The target is a homeodomain phBC6A51-type domain-containing protein: MAAKPDRSRLSVEQENAIDLLIQGRTDRETAESVGVTRQTVCEWRLKNMEFREALNLRRRELWDGQTERLRGLVSKAVDVLEGGLQAEDPRLQQAAAVHILKAVSLYGTPREPQTGFLASMPED

We start from this 68-residue minibinder: GPVEFTPANDARIGDVLERAIRIHAAGDPDRDVEFLRTLDELDATLDALERALRRYRRRERRRRGLSR

Predicted complex (target, then binder):
């Protein structure tokens, strides 16, 4: 048996640091909150294999959730821009149309969220 | 003062939305925190403008009623 526990357990400070880092806190802010040096947090991110693996797993889970969130926010943005098109302001109408077209062209192979909202927005 | 529904505020929605879509499409793990922050910004901006649009629609209904 190795001296290190097999469960790949991180310290409480390391687990708390991961929570803060995935929320967007800097290494400095994270270190201050968990009671270690900024250099210690930096070394965890760069050199500690268990820390990096745990952080990457959490980031992938958040990325999947953020993808669904983006899909909903695109639908909401279309609703707001549609309101602007109905305000009879030609500059606002043009800006809304340009941004909708950019969103459609930038979206890769989605689960059809943008196709759905564009199909549901007929030309007046 | 409160956020108004104007062409300038519409342009801000477009800029934030485009940035979020580009970060998502790139799939760059070094930008996942930037992605989260951009989605938070988009969410907050859309909430504020949706409320401003509802106020605009109410004012237009009263204006039309008063015009008659």

The binder's two helices cover a hydrophobic stretch of the target that includes Trp63, Leu70, Leu73 and Val80, bordered by positively charged Arg59, Arg69, Lys76 and Lys102. The structures and binding effects, however plausible, are computed rather than measured. We mutate only the binder, comparing each variant with the parent sequence, our best design so far.

Following two mutations, phenylalanine in place of Leu39 and glutamine in place of Asp40, the binder is predicted to bind less tightly. Leu39 lies against the target's Gln66, Arg69, Leu70 and Leu73, while Asp40 pairs with Arg69. The variant has no reliable pose, so crowding and a lost charge are only possible explanations.

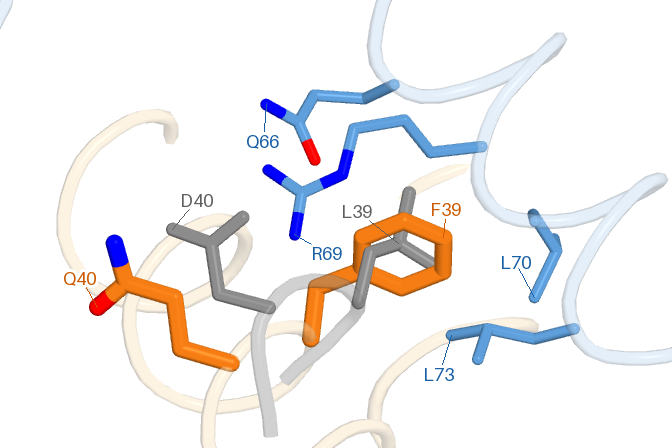
Phenylalanine and glutamine replace Leu39 and Asp40 near target Arg69, Leu70 and Leu73, with old side chains gray, new ones orange and target residues blue. In every panel, a dashed line is a polar contact in that particular model; only those that persist from model to model count as bonds in the text.

With the parent sequence as the baseline, leucine in place of Ile21 plus phenylalanine in place of Leu39 lowers predicted affinity. Ile21 normally touches the target's Ala103 and Leu106, but again the variant cannot be placed confidently. Phe39 is the shared suspect, though neither variant isolates it.

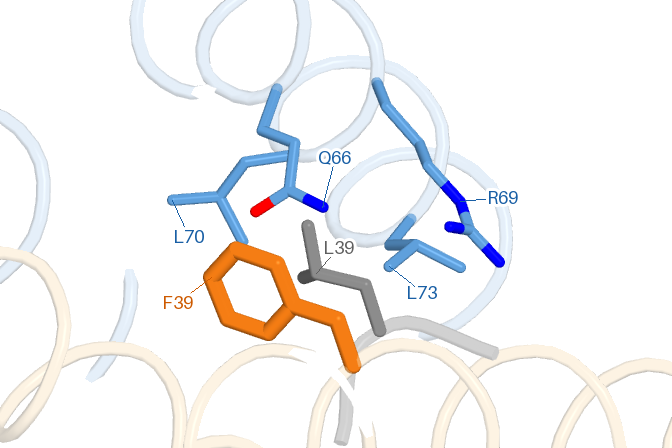
Phenylalanine replaces Leu39 beside target Gln66, Arg69, Leu70 and Leu73.

Set against the parent sequence, the variant with leucine in place of Asp10 shows inferior computed binding. Asp10 grazes the target's Leu81, Leu92, Ala95 and Ala96. Leucine would seem to suit these neighbors, but no dependable pose emerges to explain the result.

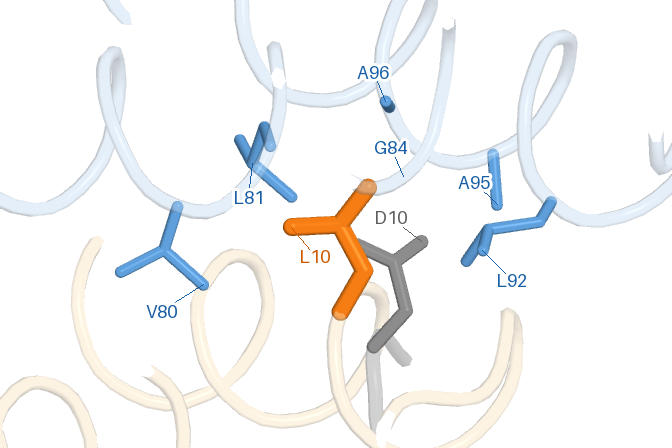
Leucine replaces Asp10, overlaid on the earlier pose near target Leu81, Leu92 and Ala95.

Introduced into the binder, leucine in place of Asp32 gives a greatly improved predicted affinity. Asp32 forms a salt bridge with the target's Arg59 and touches Trp63. Leucine packs against both and adds Leu62, although the binder's His24 loses contact with Trp63. Hydrophobic packing here appears to be worth more than the charge pair. We carry Leu32 forward.

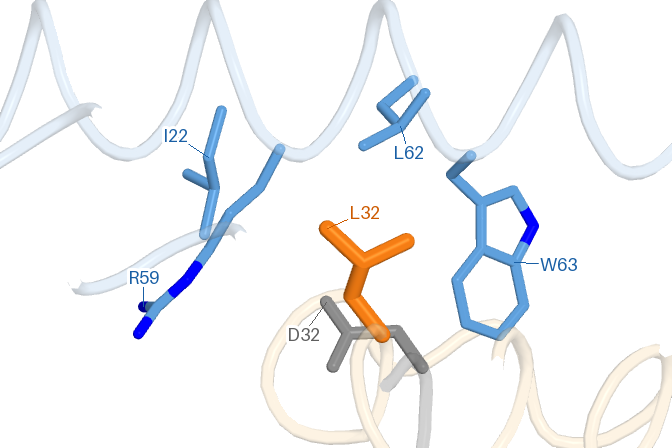
Leucine replaces Asp32 beside target Arg59, Leu62 and Trp63.

The variant with asparagine in place of Gly14 is expected to bind about as strongly as the parent sequence. Glycine, on the first helix, only brushes the target's Lys102. Asparagine contacts Lys102 and His99 and hydrogen-bonds to the latter's backbone, without evident benefit, so glycine stays.

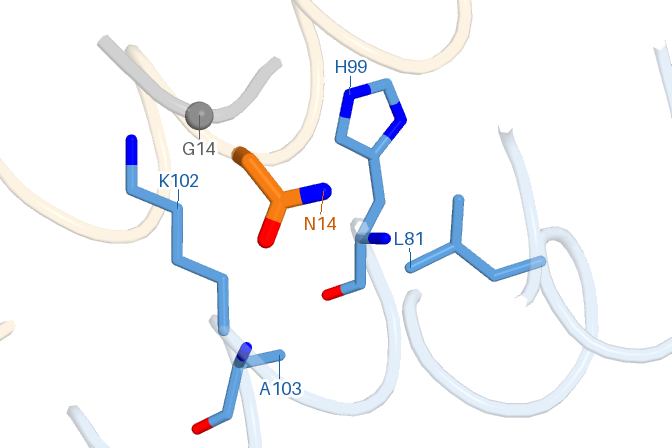
Asparagine replaces Gly14 near target His99 and Lys102.

Per the model, binding with phenylalanine in place of Leu42 moves sharply downward. Either side chain meets the target's Leu73, but the binder's Pro7, Ile21 and His24 lose their respective contacts with target Arg91, Leu106 and Leu70. The larger ring may disturb how the first helix sits.

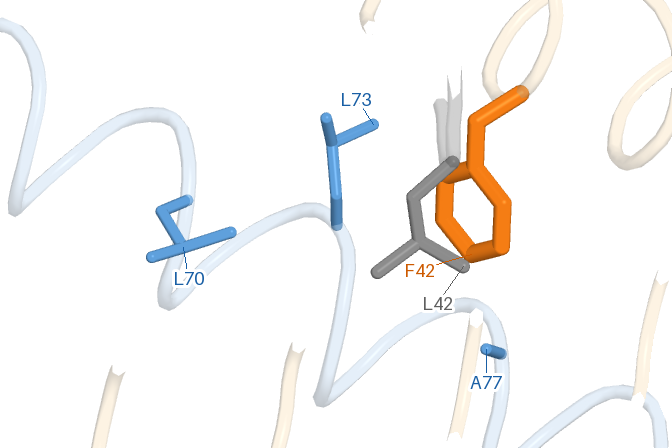
Phenylalanine replaces Leu42 near target Leu70, Leu73 and Ala77.

With histidine in place of Ile13, the binder is predicted to bind far less tightly. Ile13 has no consistent target contact here, yet the variant lacks a reliable pose. Perhaps a polar ring upsets the binder's own packing; the contacts cannot tell us.

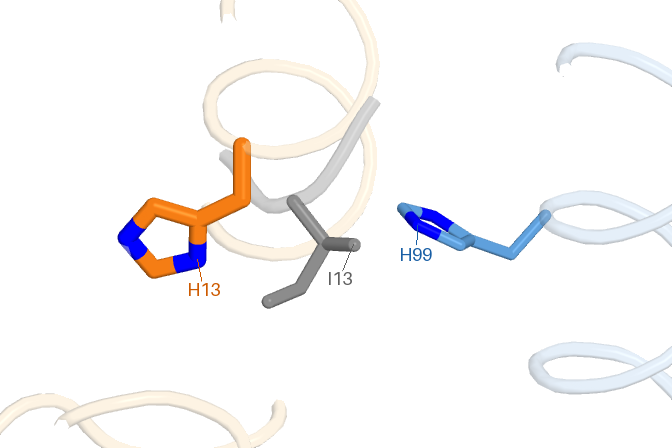
Histidine replaces Ile13, shown with target His99.

Relative to the parent sequence, alanine in place of Gly14 keeps modelled affinity near baseline. The added methyl group rests on the target's His99, where glycine only skims Lys102. That small contact apparently adds little, and we keep glycine.

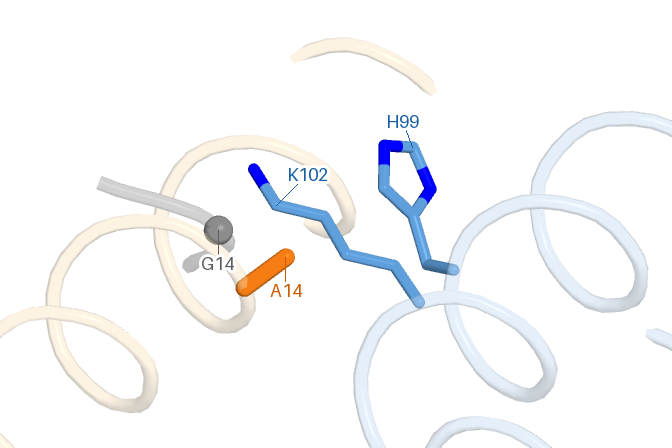
Alanine replaces Gly14 near target His99 and Lys102.

Leucine in place of Asp10 is now set against the current parent sequence, and its computed binding is superior. Aspartate only grazes the target's Ala95 and His99, whereas leucine settles among the nonpolar Leu81, Leu92, Ala95 and Ala96. The binder's Glu50 also reaches target Lys76. This mutation fares worse without Leu32, which may steady the binder enough for Leu10 to use the patch. We keep both leucines.

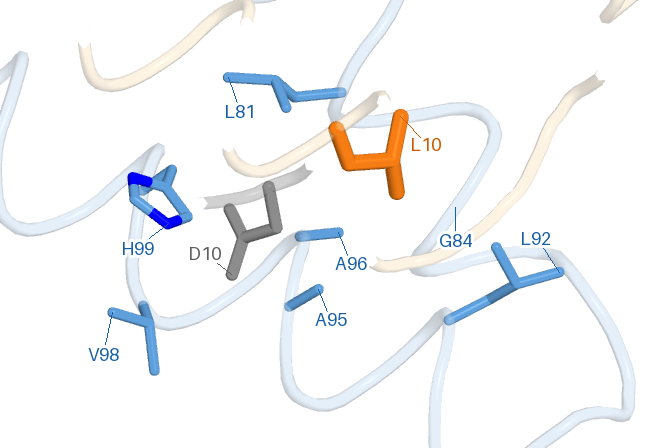
Leucine replaces Asp10 among target Leu81, Leu92, Ala95 and Ala96.

Introduced together, arginine in place of Ile23 and valine in place of Leu46 severely compromise predicted affinity. The binder adopts a different pose. Ile23's faint contact with target Trp63 disappears, and position 46 leaves the target's Leu73, Lys76, Ala77 and Val80 to brush Leu106. We cannot assign the shift to either mutation alone.

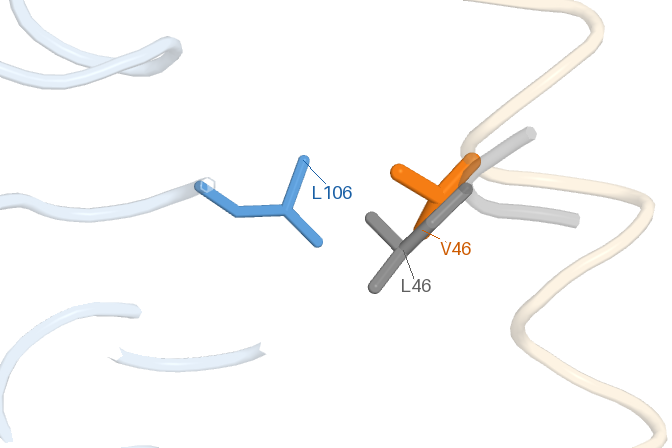
Valine replaces Leu46 near target Leu106, with the old binder overlaid on the new pose.

The variant with valine in place of Leu17 is expected to bind about as strongly as the parent sequence. Leucine rests on the target's Val74, while the shorter valine only skims Val74, Ala77 and Ala103. Elsewhere, the binder's Leu36 gains target Leu62 and its Asp43 loses a salt bridge to target Lys76. These shifts may balance, and Leu17 stays.

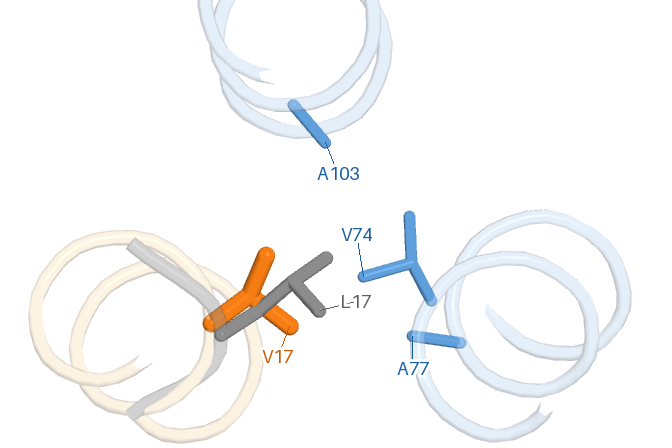
Valine replaces Leu17 near target Val74, Ala77 and Ala103.

Per the model, binding with proline in place of Gly1 and arginine in place of Leu66 moves neither appreciably up nor down. Both sit near the binder's ends, without steady target contacts before or after. The bridge from Asp43 to target Lys76 again drops out, and neither mutation is kept.

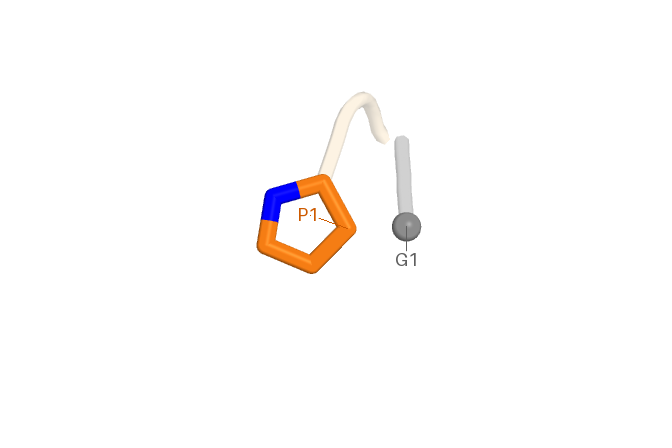
Proline replaces Gly1, with no target residue close enough to draw.

Given arginine in place of Gly14 and proline in place of Asp40, the binder is predicted to bind less tightly. Arg14 hydrogen-bonds to the target's His99 but brings positive charge close to Lys102, which loses its bridge to the binder's Glu18. Pro40 gives up the bridge to target Arg69 and may strain the second helix. Leu10 also loses target Leu92 and Ala95. Either mutation could be responsible.

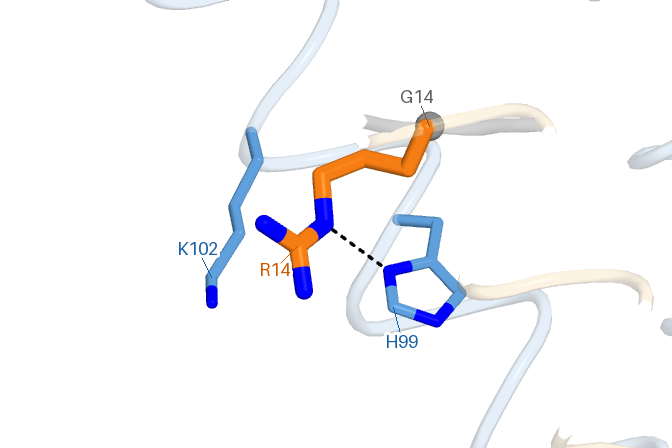
Arginine replaces Gly14 beside target His99 and Lys102.

With the parent sequence as the baseline, leucine in place of Ile13 plus valine in place of Leu36 raises predicted affinity. Position 13, which now touches target Leu81, adds Val80, while position 36 stays on target Gln66. Ile21 gains target Ala103, though Leu10 loses target Ala96, and Asp43 and Glu50 release target Lys76. A closer hydrophobic fit is plausible, but credit belongs to the pair, and both go forward.

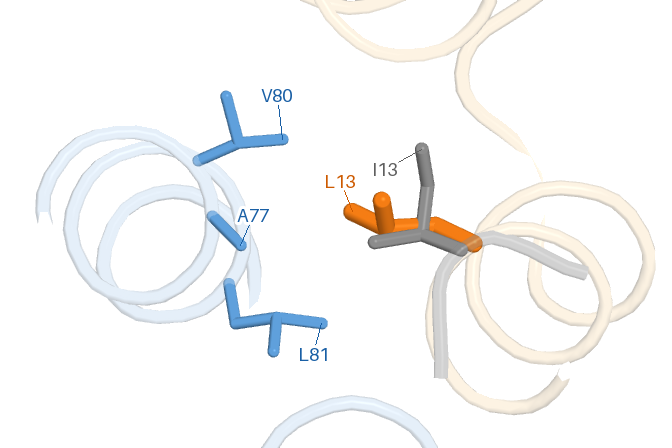
Leucine replaces Ile13 near target Ala77, Val80 and Leu81.

Set against this new parent sequence, valine in place of Pro7 with glutamate in place of Asp43 gives inferior computed binding. Val7 keeps the target's Arg91 and Leu92 and adds Ala95; Glu43 preserves the contacts with target Arg69 and Leu73. In the binder's opening loop, Val3 and Thr6 gain contacts, but Phe5 leaves target Gly83, Gly84 and Leu92. Losing that aromatic packing may outweigh the gains.

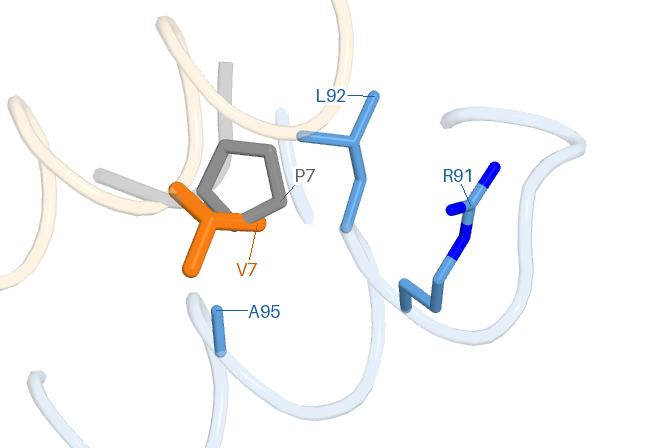
Valine replaces Pro7 beside target Arg91, Leu92 and Ala95.

Introduced together, aspartate in place of Glu18 and leucine in place of Asp30 leave predicted affinity roughly conserved. Salt bridges to the target's Lys102 and Arg59 give way to simple packing. The binder's Leu17 and Ile21 lose target Ala103, while Leu10 gains target Ala96 and Glu60 gains target Glu88, perhaps in compensation. The parent sequence stands.

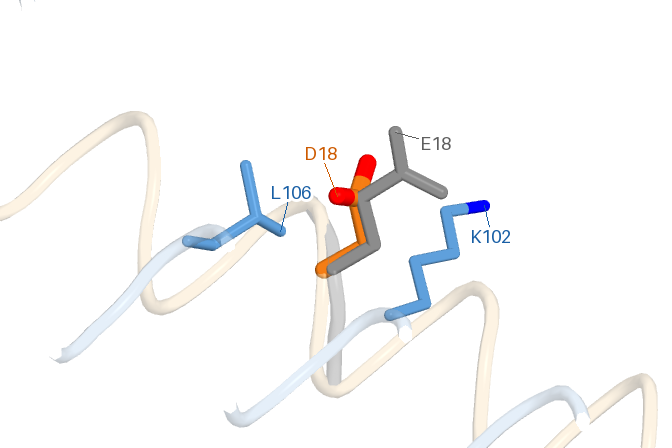
Aspartate replaces Glu18 near target Lys102 and Leu106.

The variant with alanine in place of Leu46 is expected to bind about as strongly as the parent sequence. Alanine keeps the target's Lys76 but loses Leu73, Ala77 and Val80. Meanwhile, the binder's Leu13 reaches Ala77 and its Asp43 regains the bridge to Lys76. A large side chain therefore seems dispensable here, though we retain leucine.

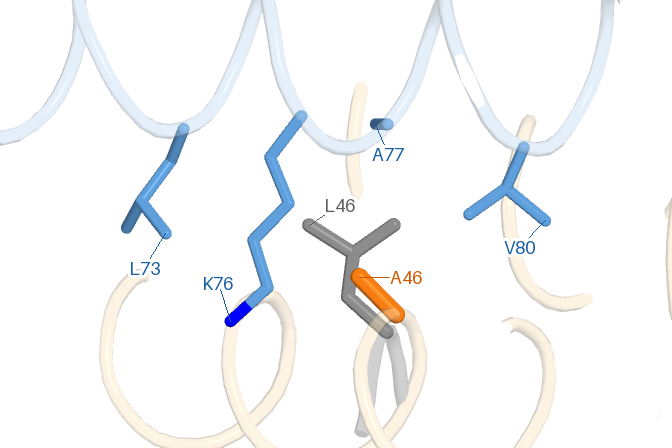
Alanine replaces Leu46 near target Leu73, Lys76, Ala77 and Val80.

Our best design carries Leu10, Leu13, Leu32 and Val36, and is predicted to bind far better than the start: GPVEFTPANLARLGDVLERAIRIHAAGDPDRLVEFVRTLDELDATLDALERALRRYRRRERRRRGLSR

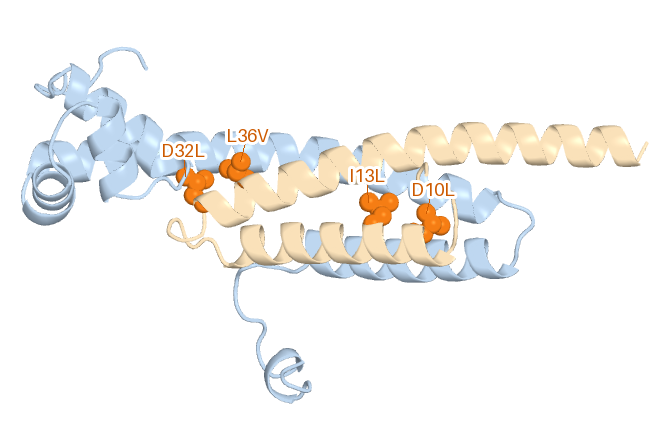
The final complex shows the target in pale blue and the binder in pale orange, with side chains that differ from the start as orange spheres.

So what does this target want? The predictions favor hydrophobic side chains at both ends of the site: leucine at binder position 32 against target Leu62 and Trp63 and, once that is present, leucine at 10 against target Leu81 and Leu92. Leu13 and Val36 are favored as a pair. The binder's Phe35, Leu39 and Leu42 cover the surface around target Leu70 and Leu73, while Phe5, Leu17 and Ile21 add packing from the opening loop and first helix. Aspartates at 40, 43 and 47 complement target Arg69 and Lys76, although not every salt bridge appears essential.

Position 14 tolerates alanine or asparagine, 17 tolerates valine, and 46 tolerates alanine. The predictions argue strongly against phenylalanine at 42 and histidine at 13. On the less certain evidence of paired mutations, they also discourage phenylalanine at 39, Arg14 with Pro40, Arg23 with Val46, and Val7 with Glu43.